Client: My target is a helix-turn-helix domain-containing protein from Segatella copri, possibly just one domain of it, and my binder is a 63-residue minibinder.

Target: MECVEDNACLELQDEELDDKKETLQSLRSERRQKIVREKLDEWCAAKGYRDTSLNMITLSRSLNISRYELSRYLSSCLNTTFRPWLAEVRFEAAKKMMLDNPDFGNDIISAECGFSSRTHLYRMFKEKEGCSPTAWREKNC

Starting binder: NSFKEELEKFLRKESDKIIEFLNQPEIKKIISEEYGLESLEEVNEFIDDVDEFLNKLIFKLVQ

Here is the predicted structure of the unmutated complex.
Amino acid sequence: MECVEDNACLELQDEELDDKKETLQSLRSERRQKIVREKLDEWCAAKGYRDTSLNMITLSRSLNISRYELSRYLSSCLNTTFRPWLAEVRFEAAKKMMLDNPDFGNDIISAECGFSSRTHLYRMFKEKEGCSPTAWREKNC
Amino acid sequence: NSFKEELEKFLRKESDKIIEFLNQPEIKKIISEEYGLESLEEVNEFIDDVDEFLNKLIFKLVQ
Repeated sequence: MECVEDNACLELQDEELDDKKETLQSLRSERRQKIVREKLDEWCAAKGYRDTSLNMITLSRSLNISRYELSRYLSSCLNTTFRPWLAEVRFEAAKKMMLDNPDFGNDIISAECGFSSRTHLYRMFKEKEGCSPTAWREKNC
Repeated sequence: NSFKEELEKFLRKESDKIIEFLNQPEIKKIISEEYGLESLEEVNEFIDDVDEFLNKLIFKLVQ
């Protein structure tokens, strides 16, 4: 009689402890994700994407986070990897700059957004929008 | 378990060493010459491809 109740009580205590452990792990993960997001937002606001010499190790060093932590954030929160992510960041920056500066030519847009050349910018627009940067500008600006 | 956690920690450390090695200027020059890469951008893309490969491999090994 007492053995059955003791076993049930022990199982409930074990499940409750496991639930608390999972909750604490989830909160730590969310805090780390917020820190990485804030660092990436600040880096983007400072136009870090302009650096044509950028790679994953140099970005992680500049953010003072490990490459693993950066990779995990990109995969878990953004469902992407570093190179596609960087391309998207640069592409969105190019579109914003075109909208804000109708007089800027494609050479200026390319240089200010971290593209290696006008040809690189053209390929990105063809891939993402199916048209040239000039055509996109005429339609949207 | 404890073994998979220790294995992942070890593999992540070895991955760090590999990427740090590849990122050295002298090594980037060798990569450029061996693979016919004409720009620093292409070399950095190559290193990021290796980095991504290692990350995927480690993930699979510690499942």

Where does it sit?

Consultant: Binder helices 1 and 3 cover a site that includes target N55, I57, R67, Y68 and R83. All structures and binding effects here are computed estimates awaiting experimental confirmation. Each mutant is compared with the baseline, the best design so far.

Client: Does L40Y+D51L weaken binding?

Consultant: Yes, severely: the prediction finds no reliable bound arrangement. In helix 3, binder L40 only grazes target S53, while D51 forms a salt bridge with target R67. Leucine cannot pair with that charge, a plausible cause, though the tyrosine may contribute.

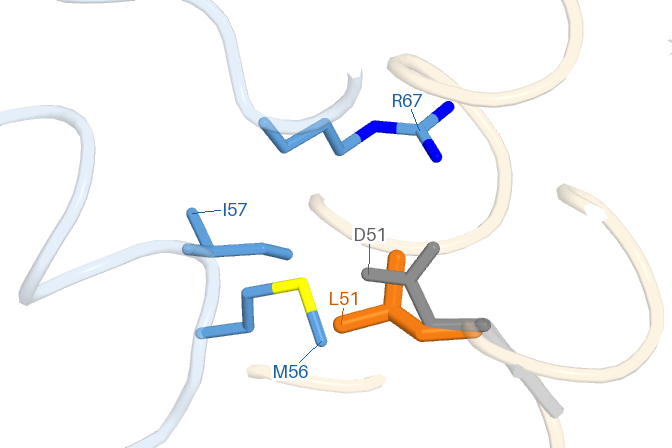
D51L beside target M56, I57 and R67, with the old side chain gray, the new one orange and target residues blue. The close-ups each come from a single predicted structure, whose polar contacts are dashed; the description keeps to bonds found in a majority of the models.

Client: Before I put I19L+L40E+E45D on the order sheet, does it hurt binding?

Consultant: Yes, predicted binding suffers badly, with no dependable complex. In the baseline, binder I19 in helix 1 rests against target I57 and R67, and E45 in helix 3 against target R83. Both are reshaped while position 40 gains a charge, so the cause is unresolved.

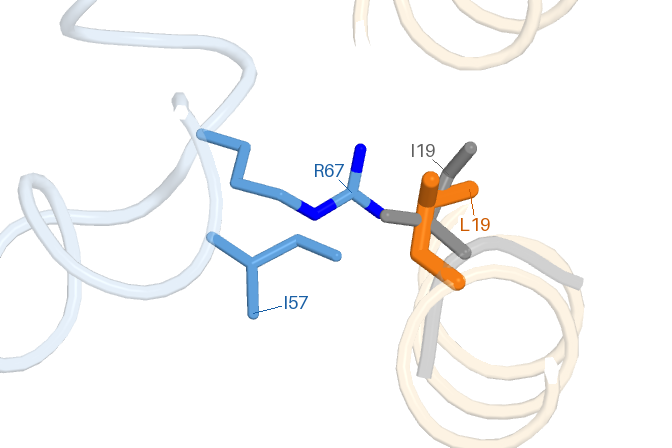
I19L with target I57 and R67.

Client: Would E20D+N44S be preferred over the baseline?

Consultant: No, the baseline is predicted to bind far better, and the mutant's placement is uncertain. Binder E20 lies against target I57, and N44 hydrogen-bonds to target N55 and the S53 backbone. Both replacements are shorter and may fall short of those partners.

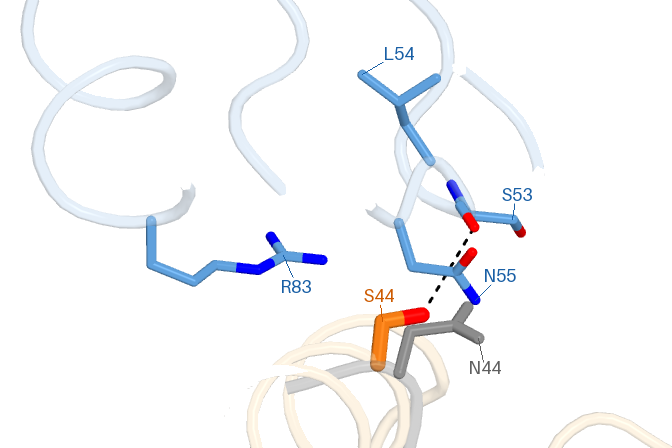
N44S with target S53, L54, N55 and R83.

Client: Does E8D+I19R help or hurt?

Consultant: It hurts greatly in the model, leaving no credible docking. Binder E8 only brushes target Y68, so I suspect I19R more: it puts a positive charge where a hydrophobic side chain meets target I57 and the positive R67.

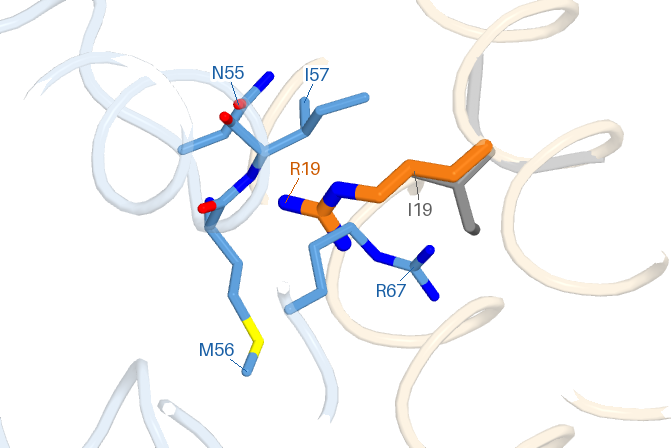
I19R overlaid on the baseline pose, with target N55, M56, I57 and R67.

Client: If we introduce E41D+N44Q+E45D, should we expect improvement?

Consultant: No, expect a steep decline, with no trustworthy complex. Binder E41 hydrogen-bonds to target S116, N44 to target S53 and N55, and E45 leans on target R83. Each replacement keeps its chemistry but changes length, suggesting that reach matters somewhere along this stretch.

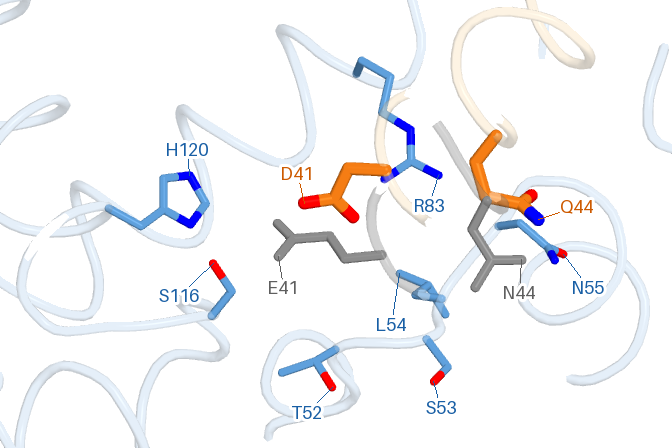
N44Q and E41D with target residues including S53, N55, R83 and S116.

Client: Is binding preserved in D16N+N23Y?

Consultant: No, predicted binding drops sharply and the pose is undetermined. Binder D16 forms a salt bridge with target R67, which neutral asparagine cannot do. N23 hydrogen-bonds to target N55 and touches I57, where tyrosine may be too bulky.

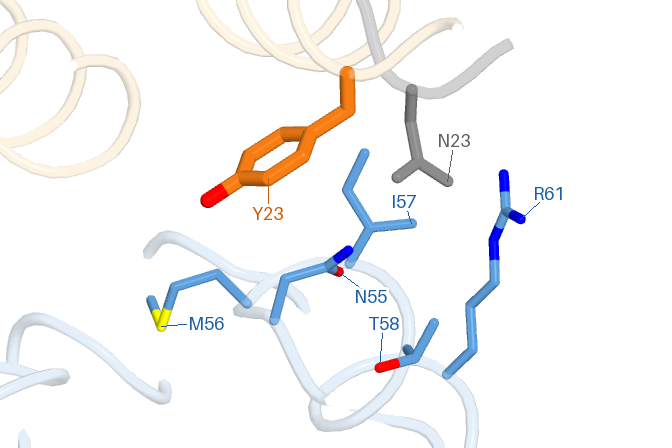
N23Y with target N55, M56, I57, T58 and R61.

Client: Does E45W+D51Q weaken binding?

Consultant: Yes, heavily, according to the model, which cannot place it reliably. Glutamine removes the charge binder D51 offers target R67, and tryptophan puts a large ring where E45 meets target R83. Either could be responsible.

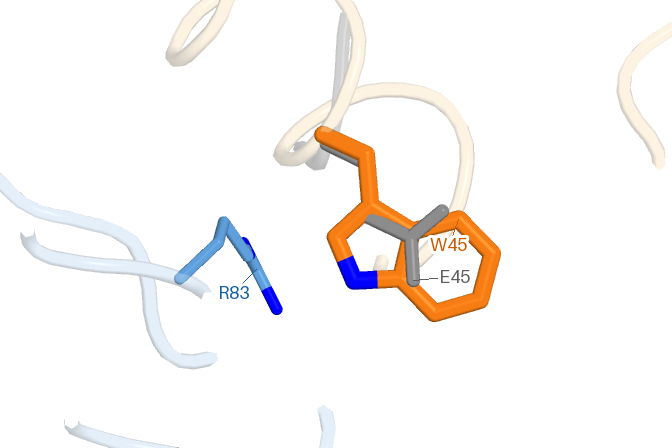
E45W overlaid on the baseline pose, with target R83.

Client: Before I order I19K+D51N, does it hurt binding?

Consultant: Yes, predicted binding suffers greatly, without a convincing complex. Binder I19 and D51 both contact target R67. Adding a positive charge at one and removing the negative charge at the other probably makes that arginine unwelcome.

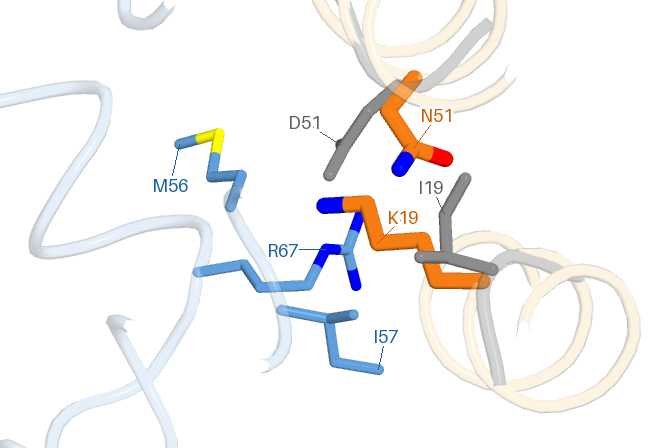
I19K and D51N overlaid on the baseline pose, with target M56, I57 and R67.

Client: Would I19L+F46Y be preferred over the baseline?

Consultant: No, the baseline binds better in the prediction. Leucine still meets target I57 and R67, and binder position 46 makes no lasting target contact either way. Binder L40 and D51 gain packing on target S53 and R67 respectively, but E20 loses target I57. Altered branching or a disturbed binder fold could explain the decline.

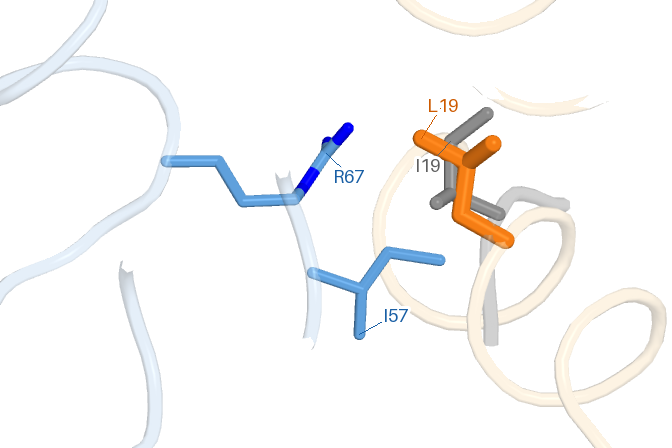
I19L against target I57 and R67.

Client: Does D16N+D48N help or hurt?

Consultant: It hurts badly, with no reliable pose predicted. Binder D48 forms a salt bridge with target R83, hydrogen-bonds to the M56 backbone and lies against N55 and F82. Binder D16 pairs with target R67. The amides keep roughly the same shapes, which points to lost charge.

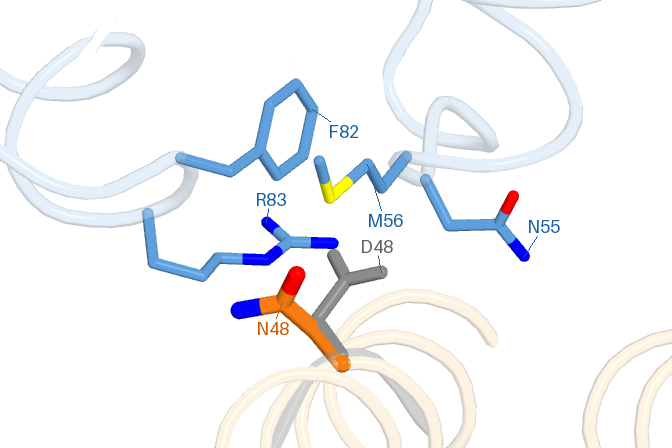
D48N overlaid on the baseline pose, with target N55, M56, F82 and R83.

Client: If we introduce E45K+N55T, should we expect improvement?

Consultant: Yes, improvement is expected, and this becomes the baseline. Lysine lies along target R83 as glutamate did, so a long, flexible chain may matter more than charge there. Binder N55 hydrogen-bonds to target S71, which threonine merely grazes, while binder D51 gains packing against target R67. Neither replacement can be credited alone.

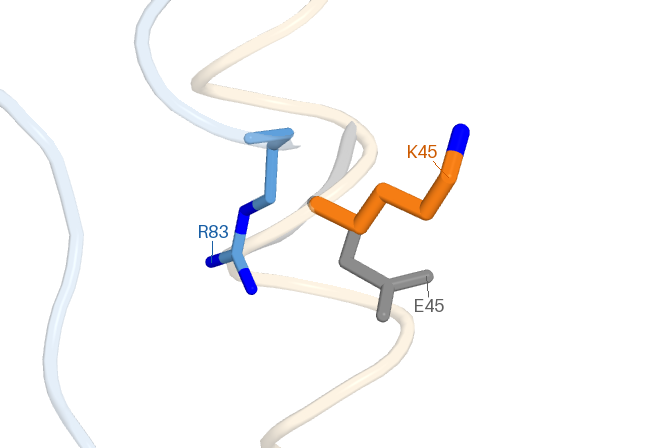
E45K with target R83.

Client: Is binding preserved in L40P+D48L?

Consultant: No, it is greatly reduced in the model, with no dependable docking. Leucine can make neither binder D48's salt bridge to target R83 nor its hydrogen bond to the M56 backbone. Proline may also distort helix 3 where L40 meets target S53.

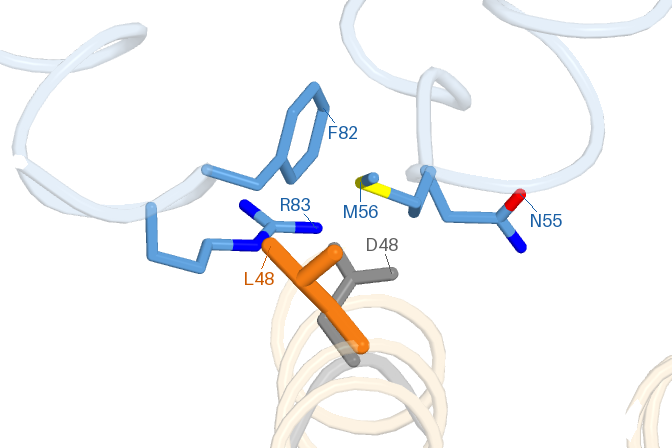
D48L overlaid on the baseline pose, with target N55, M56, F82 and R83.

Client: Does K9I+R12K+L40D weaken binding?

Consultant: No, it is predicted to strengthen it, and all three carry forward. Binder K12 keeps arginine's packing on target Y68 and adds a hydrogen bond through its backbone. Binder S15 and D16 also gain hydrogen bonds to that tyrosine. Position 9 makes no steady target contact, and D40 only skims target S53, where leucine had packed. A better fit around Y68 is the likely explanation.

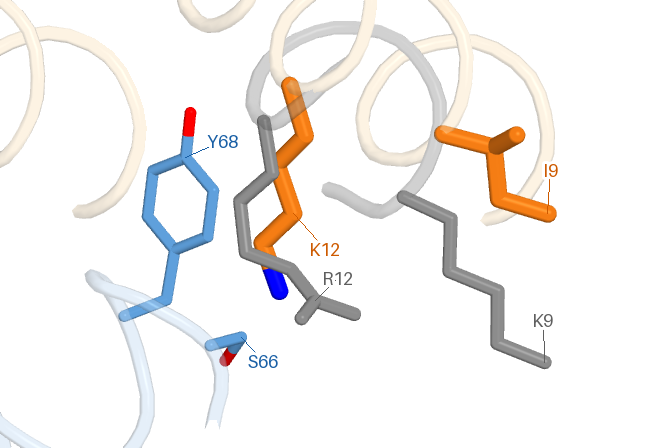
R12K and K9I with target S66 and Y68.

Client: Before I order I47W+E52Y, does it hurt binding?

Consultant: Yes, predicted binding suffers severely, and no clear pose emerges. In helix 3, binder I47 has no steady target contact, while E52 rests on target T81. The large rings might crowd the binder's own packing or the interface.

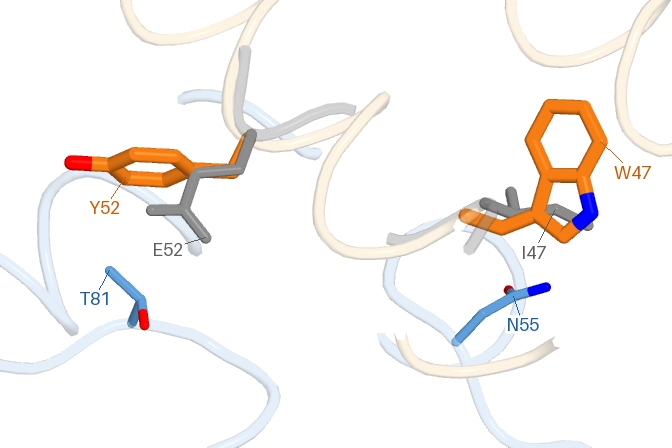
E52Y and I47W with target N55 and T81.

Client: Would K45E+T55F be preferred over the baseline?

Consultant: No, the baseline is predicted to bind better. The restored glutamate still lies on target R83. Phenylalanine packs against target M56, R67, Y68 and S71, much more than threonine does. However, binder K12 and D16 lose their hydrogen bonds to target Y68, and D51 loses target M56. The ring may displace better interactions, though the reversion could also matter.

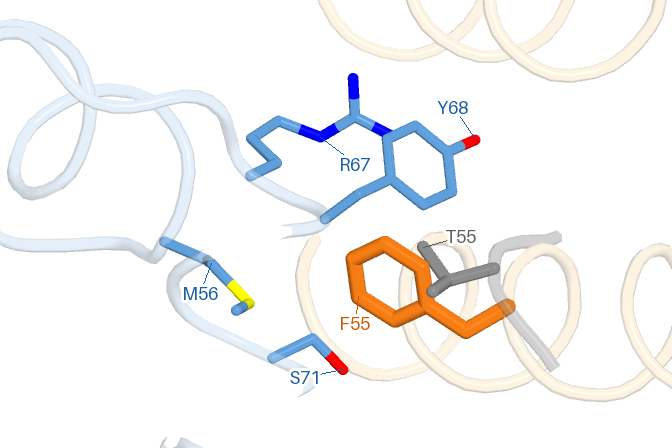
T55F with target M56, R67, Y68 and S71.

Client: Does E20P+I47L+E52Y help or hurt?

Consultant: It hurts greatly in the prediction. Proline loses binder E20's light touch on target I57 and R61 and may kink helix 1. L47 grazes target N55, and Y52 keeps the contact with target T81. Binder S15 and E41 gain hydrogen bonds to target R67 and H120 respectively, but D48 and D51 both lose packing on target M56.

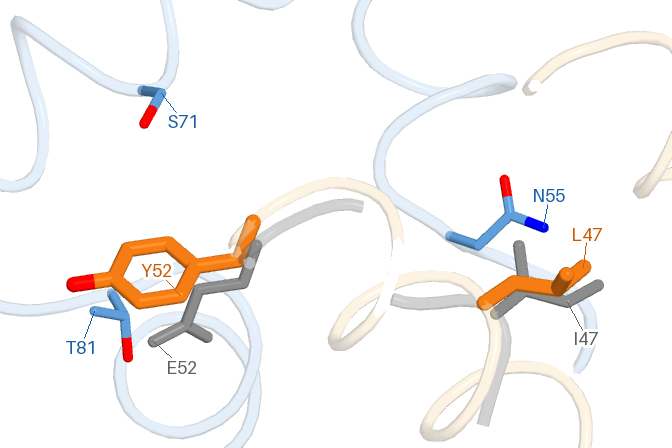
E52Y and I47L with target N55, S71 and T81.

Client: If we introduce S32A+E34K, should we expect improvement?

Consultant: Yes, improvement is expected, making this the baseline. Both positions lie in binder helix 2, without steady target contact before or after, so contacts do not explain it. Alanine favors helices and might stabilize the fold.

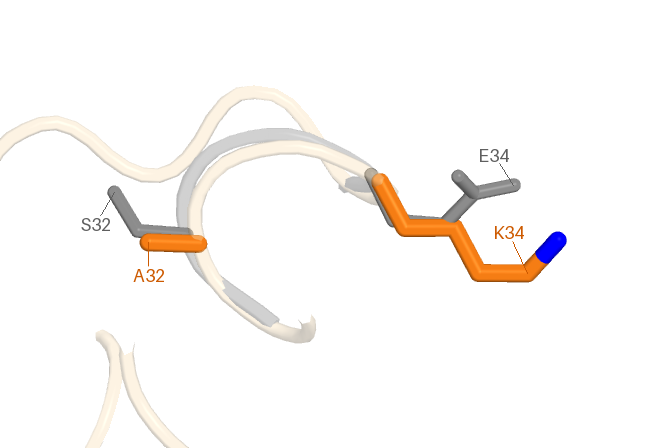
S32A and E34K, with no target residue near enough to draw.

Client: Is binding preserved in E26K+L61I?

Consultant: Yes, predicted binding is essentially unchanged, and the baseline stays. Binder positions 26, in helix 2, and 61, in helix 3, make no lasting target contact with either side chain.

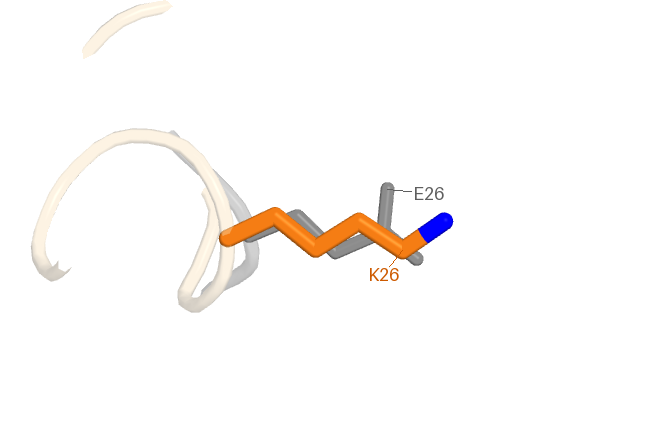
E26K, with no target residue near enough to draw.

Client: Which design comes out best?

Consultant: The one carrying K9I+R12K+S32A+E34K+L40D+E45K+N55T, predicted to bind far better than the start, with a confidently modelled interface.

Final binder: NSFKEELEIFLKKESDKIIEFLNQPEIKKIIAEKYGLESDEEVNKFIDDVDEFLTKLIFKLVQ

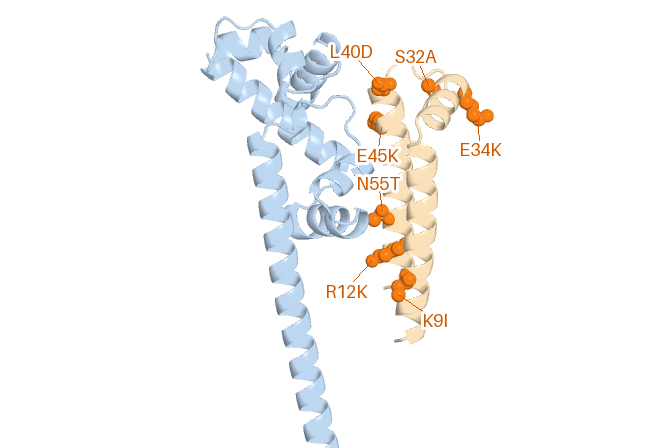
The final complex, target pale blue and binder pale orange, with side chains that differ from the start as orange spheres.

Client: So what does this target want?

Consultant: The predictions favor acidic side chains facing its arginines: binder D16 and D51 at target R67, and D48 at target R83. They favor hydrophobic binder I19 against target I57, and compact polar N23 and N44 at target N55. Target Y68 takes hydrogen bonds from binder K12, S15 and D16, plus packing from I58, while binder F59 covers target S71 and R72. Flexible lysine at binder position 45 and small threonine at 55 do well together.

Since replacements always come in groups, individual roles remain inferences. The predictions argue against neutralizing those three aspartates, putting positive charge at binder position 19, resizing N44, or adding prolines to the contact helices or bulky rings at the interface.